The target is a class I SAM-dependent methyltransferase from Silicimonas sp.

Target sequence: MSAEPTYPVLTDSLSDRIVALTGFQRTSQISRASRLAWEAGDQRPMMAEVETRRREIIEGVISEIRDEWRPIRDALRRAGKTPGHAADIGCGTAINDVFLWQDFRPHLTLIDIEETPEQYHMFADTGAGYASLAAARRLLEENGVPPGGITTINPVNEPGATDHIAPDLAISLLSCGFHYPIDDYLDLFLGTLDRGGAVVLDLRNRYYAKGSAALDALFGAGTPDVIAEAGRHQRILLTRT

Starting minibinder: MAVFDEILRDFRENYVEDMGEEQAERADEIVALTRRIIDDFMARPHTEEDEKRFRLILDRVLPLFFRFRR

Predicted structure:
């Protein structure tokens, strides 16, 4: 009988602001009062909650993501995939990439916007939070990923940079295909499938029902296997047809 | 522009779907703010590449208003 991995995650590198962001994105881990205030544009109650509940919040978030990783891992293994180079689109804080690295030790290309003066100015008064590729890198390094095993791409700052990578896993969880259509990353997905790799996406039910030329191309190139279903999306693994 | 109208409509539909109909006023507030930012961008000289980058920013920033997990 083999033991399940424990998937430990060290979080000392995470700032209180990043913990607050992750808590708001996992609202079962935070108070209703903090959630409602944030939704109304006021993050101050959430920041105060982090001061007293940091550990509970982040450990709860990690536990949820850990439970979600196991089915993804299992689907990749059943498909015979052992990623050597994974691209994570919309990586956020990259907690999921800690687990991905622990199981497969791939090179990790992290793709997201990061907090910059330009992005900050554009939405400074909205209460919107930003991912931080620097924070994601620090988390991964804290958890044993070698610095040379991490590439970060902010597509705002590096237009076309994703055209020049060749991952054997492209993964986007609750981001590309969920919050916006797949079109901007279609070539990356098709290239990954053409090389015999895998694509993991959260595809919003409304996008799937509406359809598009991009989805037709994606499902023409990749055969889907449903990893999980949720109320508004399906998590799917695509492998070359 | 037609592409920005599609982005804002898509955002509004996703936001109301995820957050509930009682949040429709908040969705409209975010759309109105974002439209002002779009109008400011479109009023300045810019290249086609600038527009592609701006669209990518919108696609990634707008979801940050959701409580939905990542």
């Amino acid at each position: 009988m083999s033991a399940e991995p424990t998937y430990p995650v060290l979080t000392d590198s995470l700032s209180d602001r990043i913990v607050a962001l992750t808590g708001f994105q996992r609202t079962s881990q935070i108070s209703r009062a903090s959630r409602l205030a944030w939704e109304a544009g006021d993050q101050r109650p959430m920041m105060a909650e982090v001061e007293t509940r940091r550990r509970e919040i982040i450990e709860g978030v990690i536990s949820e993501i850990r439970d979600e990783w196991r089915p993804i891992r299992d689907a990749l293994r059943r498909a015979g995939k052992t990623p050597g180079h994974a691209a994570d689109i919309g990586c956020g804080t990259a907690i999921n990439d800690v687990f991905l690295w622990q199981d497969f030790r791939p090179h990790l290309t992290l793709i997201d916007i990061e907090e910059t003066p330009e992005q900050y100015h554009m939405f400074a008064d909205t209460g919107a939070g930003y991912a931080s590729l620097a924070a994601a890198r620090r988390l991964l390094e804290e958890n044993g990923v070698p610095p040379g095993g991490i590439t970060t791409i902010n597509p705002v700052n590096e237009p076309g940079a994703t055209d020049h990578i060749a991952p054997d896993l492209a993964i986007s969880l609750l981001s590309c295909g969920f919050h916006y259509p797949i079109d901007d990353y279609l070539d990356l997905f098709l290239g990954t499938l053409d090389r015999g790799g895998a694509v993991v996406l959260d595809l919003r039910n409304r996008y799937y029902a509406k359809g598009s030329a991009a989805l037709d191309a994606l499902f023409g190139a990749g055969t889907p296997d449903v990893i999980a279903e949720a109320g508004r999306h399906q998590r799917i693994l695509l492998t070359r047809t | 522009m037609a592409v920005f109208d599609e982005i804002l409509r898509d955002f509004r539909e996703n936001y109301v779907e995820d957050m509930g109909e009682e949040q429709a006023e908040r969705a409209d507030e975010i759309v109105a703010l974002t439209r002002r930012i779009i109008d400011d961008f479109m009023a300045r000289p810019h290249t086609e590449e600038d527009e592609k980058r701006f669209r990518l920013i919108l696609d990634r920033v707008l979801p940050l208003f959701f409580r939905f997990r990542r």

All the structures here are computed, and calculation rather than measurement decides whether a change strengthens, weakens or preserves binding.

We begin by mutating the binder's glutamate 13 to methionine, glutamate 17 to alanine, arginine 53 to lysine and phenylalanine 68 to methionine. This is predicted to weaken binding greatly. In the starting design, our reference, the two helix 1 glutamates form salt bridges with target Arg206 and Arg204. Binder Arg53, in helix 3, rests on target Val156, and Phe68, in the tail, on target Leu174 and Phe178. Losing two charge pairs is a plausible cost, but the mutant cannot be placed reliably enough to tell.

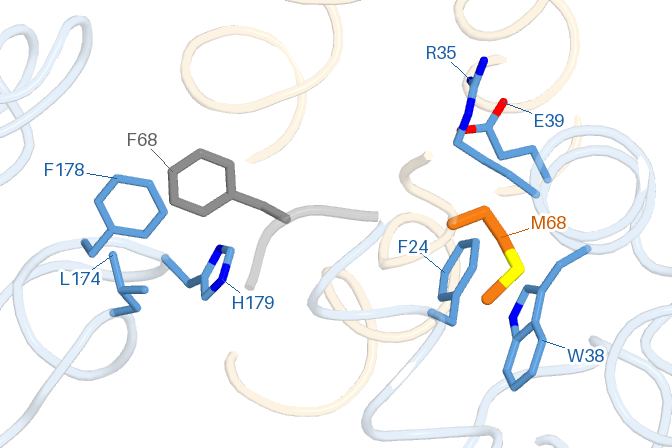
Phenylalanine 68 to methionine, overlaid on the earlier pose near target Leu174 and Phe178, with the old side chain gray, the new one orange and target residues blue. These views use one predicted model apiece and draw its polar contacts as dashes; the text goes by what most predictions agree on, which may be fewer bonds.

Back on the reference, we take isoleucine 37 to alanine, isoleucine 57 to leucine and valine 61 to tyrosine. The calculation strongly disfavors this mutant. Ile37, in helix 2, normally lies against target Met122 and Phe123, while in helix 3 Ile57 meets target Val156 and Val61 meets target Phe123 and Tyr130. Alanine may leave a gap and tyrosine may crowd this hydrophobic patch, though again there is no trustworthy pose.

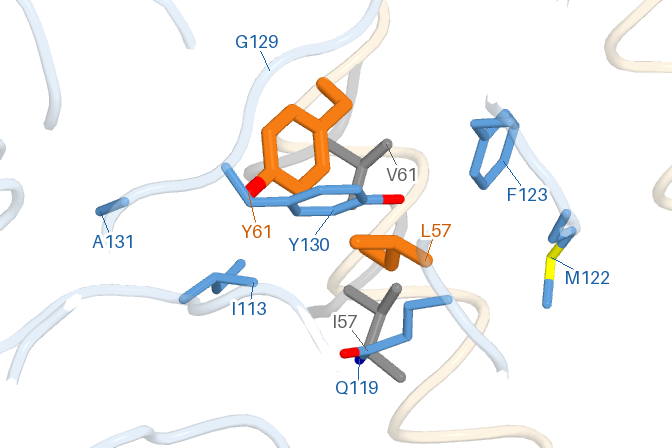
Valine 61 to tyrosine and isoleucine 57 to leucine, with target Met122, Phe123 and Tyr130.

Now consider arginine 53 to phenylalanine, phenylalanine 66 to tyrosine, arginine 69 to leucine and arginine 70 to methionine. Together they are expected to hurt badly. The three tail residues originally touch target His179, Leu174 and Cys91, respectively, and binder Arg70 also hydrogen bonds to the backbone of target Gly90. Three positive charges disappear, but with the mutant's position uncertain, we cannot assign blame.

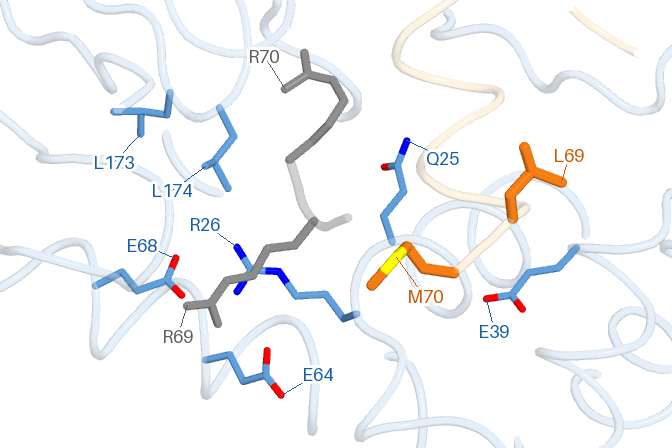
Arginine 70 to methionine and arginine 69 to leucine, overlaid on the earlier pose near target Glu64, Glu68 and Leu174.

Our next mutant takes aspartate 10 to alanine, glutamate 17 to glutamine, isoleucine 37 to arginine and arginine 69 to histidine. It is predicted to be highly deleterious. In helix 1, Ala10 gives up aspartate's salt bridge to target Arg206 and hydrogen bond to target Tyr207, and Gln17 offers target Arg204 only a neutral hydrogen bond. Binder Arg37 still reaches the hydrophobic patch, while His69 merely grazes the target. The missing negative charges are the natural suspects.

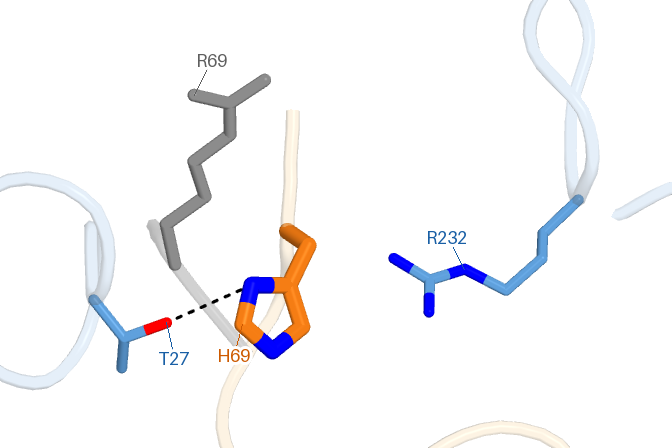
Arginine 69 to histidine near target Thr27 and Arg232, with the old binder overlaid on the new pose.

What about leucine 33 to arginine, phenylalanine 54 to leucine and arginine 69 to histidine? These are predicted to strengthen binding, and the mutant becomes our reference. In helix 2, Arg33 keeps leucine's contact with target Thr126 and adds a hydrogen bond to the backbone of target Asp125. Binder Leu54 takes over the packing on target Met122, and His69 moves from target Leu174 to Arg26. That histidine also appeared in the previous mutant, so it cannot decide the outcome alone.

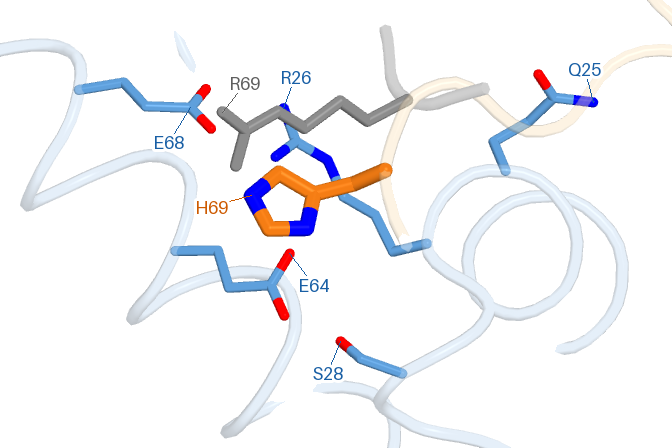
Arginine 69 to histidine near target Gln25 and Arg26, with the old binder overlaid on the new pose.

From here we try asparagine 14 to aspartate, arginine 33 to glutamate, phenylalanine 65 to leucine and phenylalanine 68 to histidine. The set is expected to hurt. In helix 1, Asp14 turns hydrogen bonds with target Arg204 and Arg206 into salt bridges. However, binder Glu33 and Leu65 both let go of the target loop around Thr126, and His68 trades target Gln25 and Leu174 for Thr27. The new charge pairs apparently do not make up for the rest.

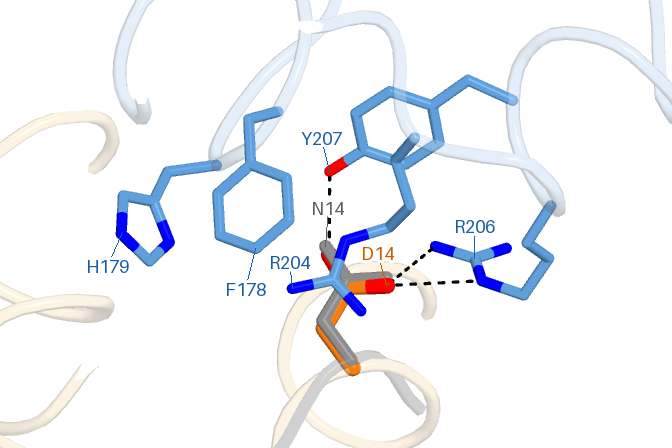
Asparagine 14 to aspartate, with target Arg204, Arg206 and Tyr207.

Then come aspartate 10 to glutamate, phenylalanine 41 to leucine and arginine 53 to tyrosine, which are predicted to weaken binding sharply. The binder's Glu10 keeps its charge but pairs with target Lys210, abandoning Arg206 and Tyr207, so side-chain length may matter. Binder Tyr53 loses arginine's hydrogen bond to the backbone of target Val156, and Leu41, in helix 2, only brushes target Met122.

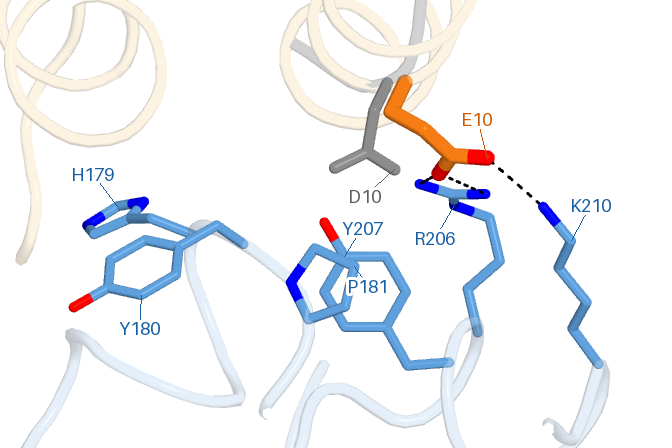
Aspartate 10 to glutamate, with target Arg206, Tyr207 and Lys210.

We turn to isoleucine 37 to valine, arginine 60 to lysine, phenylalanine 65 to glutamine and arginine 67 to proline. The calculation favors this mutant, and we adopt it as the reference. Binder Val37 still touches target Met122, and Lys60, in helix 3, preserves the salt bridge to target Asp112. Binder Gln65 shifts from target Thr126 and Ala128 to Phe123. In the tail, Arg67 sat close to the target's Arg35, whereas proline nestles against target Phe24, Gln25 and Thr27. Relief of that repulsion may contribute.

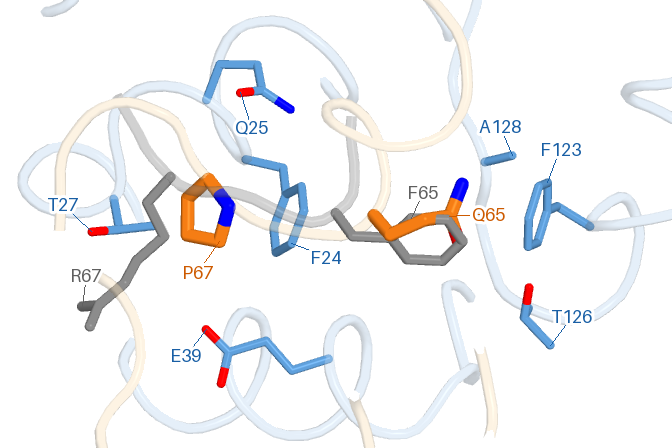
Arginine 67 to proline and phenylalanine 65 to glutamine, with target Phe24, Gln25, Thr27 and Phe123.

Three mutations in helix 3 follow: lysine 52 to arginine, aspartate 59 to tyrosine and leucine 64 to serine. They are predicted to be beneficial, and all three enter the reference. Lysine had no stable partner, but Arg52 hydrogen bonds to the backbone of target Pro155 and Val156 and leans on Pro159. Binder Tyr59 removes a negative charge beside target Asp184 and extends the packing from target Tyr180 to Pro181. Binder Ser64 replaces a glancing contact with a hydrogen bond to the backbone of target Gly129.

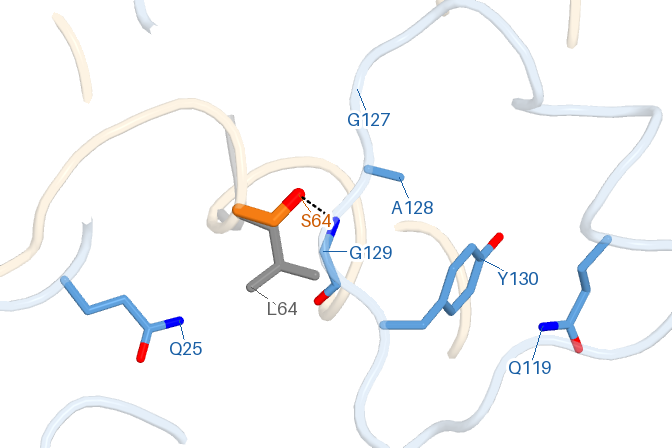
Leucine 64 to serine, with target Ala128, Gly129 and Tyr130.

Taking glutamate 13 to leucine, glutamate 17 to aspartate and arginine 33 to lysine is predicted to be neutral, so the reference stands. Binder Leu13 loses its salt bridge but still packs against target Arg206, and Asp17 retains the bridge to target Arg204. Binder position 33 has by now lost steady contact, and lysine adds little. The charge at 13 thus looks dispensable here.

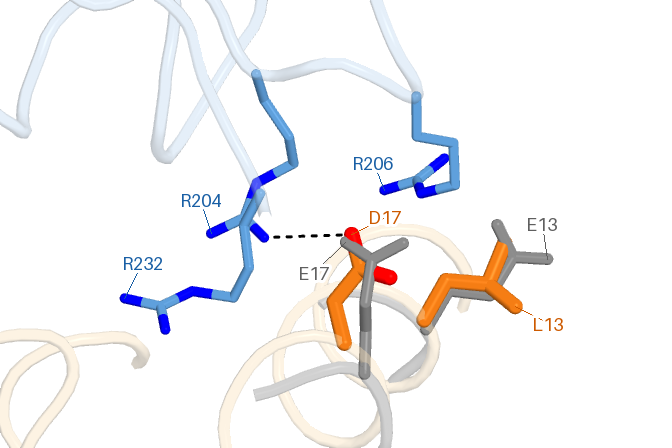
Glutamate 17 to aspartate and glutamate 13 to leucine, with target Arg204, Arg206 and Arg232.

Next we combine arginine 33 to alanine, threonine 34 to valine, proline 63 to alanine and histidine 69 to tyrosine. Binding is expected to change little, and we keep the reference. The two helix 2 residues only skim the target. Binder Ala63 meets target His179 as proline did, and Tyr69 moves from target Arg26 to Leu174. Surprisingly, binder Asp10 loses its salt bridge and its contacts with target Tyr207. A new bridge from binder Glu6 to target Lys210 may compensate.

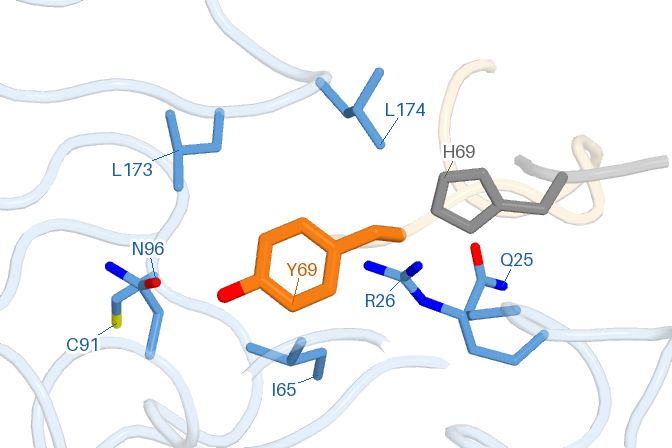
Histidine 69 to tyrosine near target Arg26 and Leu174, with the old binder overlaid on the new pose.

Suppose we take arginine 52 to valine, tyrosine 59 to glutamate and lysine 60 to arginine. This mutant is disfavored by the calculation. Valine cannot make arginine's hydrogen bonds to the target backbone, and binder Glu59 puts a negative charge back beside target Asp184. Binder Arg60 still pairs with target Asp112, which points suspicion toward the other two.

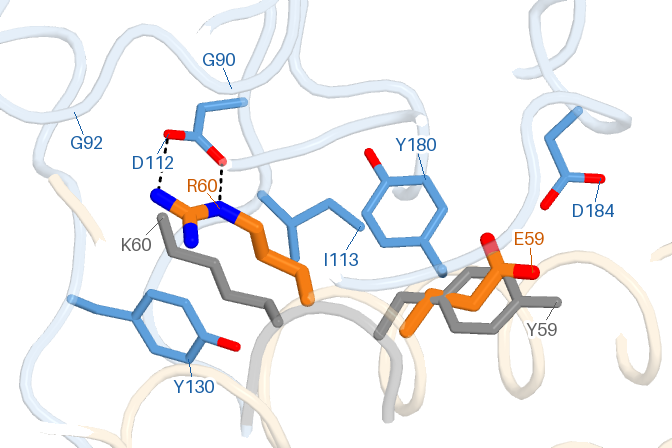
Lysine 60 to arginine and tyrosine 59 to glutamate, with target Asp112, Tyr180 and Asp184.

Another mutant carries aspartate 18 to threonine, arginine 26 to lysine, threonine 34 to valine and arginine 70 to leucine. It is predicted to be neutral and is not carried forward. Binder Thr18 exchanges a salt bridge with target Arg204 for packing on Arg232, Lys26 loses the hydrogen bond to the backbone of target Glu39, and Val34 remains peripheral. Binder Leu70 gains contacts with target Thr27 and Arg232, perhaps balancing the losses.

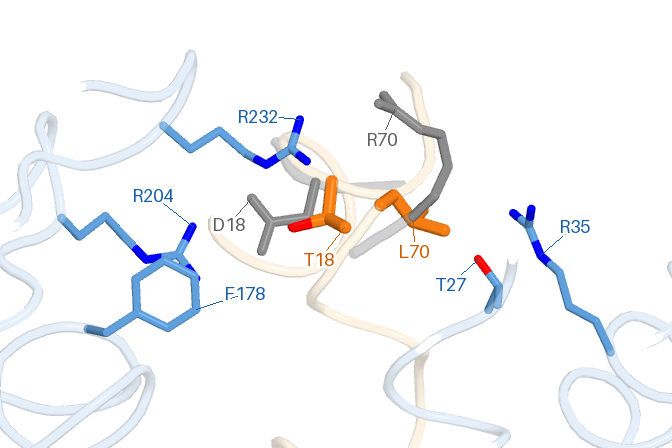
Arginine 70 to leucine and aspartate 18 to threonine, with target Thr27, Arg204 and Arg232.

With arginine 33 to glutamine, lysine 60 to arginine and serine 64 to leucine, we expect neither help nor harm, and the reference stays. Binder Gln33 hardly reaches the target. Binder Arg60 keeps the bridge to target Asp112 and adds a hydrogen bond to Ser175, while Leu64 swaps serine's hydrogen bond for packing on target Gly129 and Tyr130. This suggests that the earlier predicted gain owed more to positions 52 and 59 than to serine.

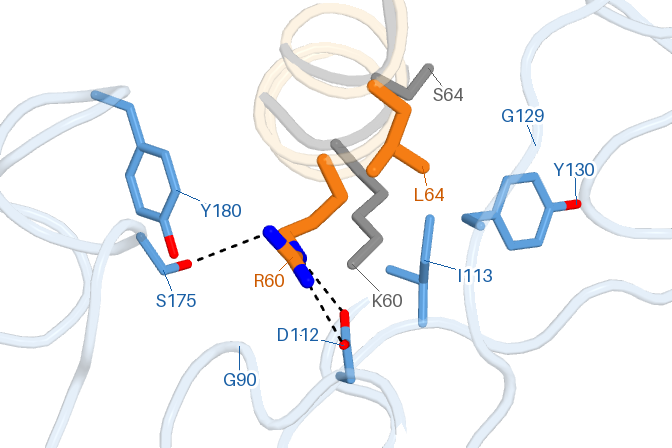
Lysine 60 to arginine and serine 64 to leucine, with target Asp112, Gly129, Tyr130 and Ser175.

We also try proline 63 to alanine, phenylalanine 66 to methionine and phenylalanine 68 to glycine. These are predicted to leave binding about the same. Both tail phenylalanines make only faint contact in the reference, which may be why they can go. Binder Ala63 and Met66 touch target His179, and Gly68 forms a backbone hydrogen bond with target Phe24.

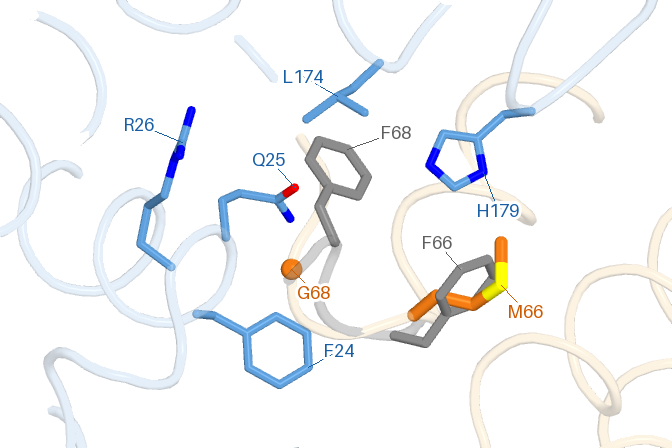
Phenylalanine 68 to glycine and phenylalanine 66 to methionine, with target Phe24 and His179.

The best design is therefore the reference that introduced Arg52, Tyr59 and Ser64. It carries ten mutations, has a confidently modelled interface and is predicted to bind far better than the start.

Final minibinder: MAVFDEILRDFRENYVEDMGEEQAERADEIVARTRRVIDDFMARPHTEEDERRLRLILYKVLPSQFPFHR

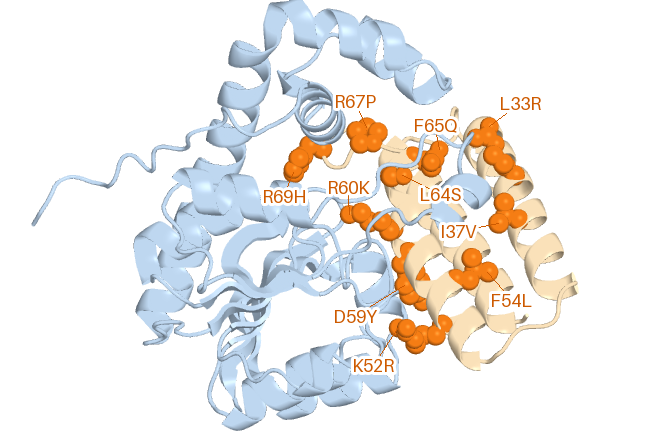
The final complex, with the target pale blue, the binder pale orange and side chains that differ from the start as orange spheres.

So what does this target want? Because mutations came in groups, the lessons are inferences. The predictions favor an acidic, polar helix 1, with Asp10, Asn14 and an acid at 17 facing target Arg204, Arg206 and Tyr207. They favor aliphatic binder residues at 37, 54, 57 and 61 around target Phe123. Along helix 3, they favor arginines at 52 and 53 near target Val156, tyrosine at 59 against target Tyr180 and Pro181, and either lysine or arginine at 60 for target Asp112. Proline appears to suit 67, while binder positions 34, 63 and 64 look tolerant. The calculations argue against an acid at 59 beside target Asp184, a positive charge at 67 near target Arg35, and replacing the binder's Asp10 or Arg53, since every mutant that does so is predicted to bind far more weakly.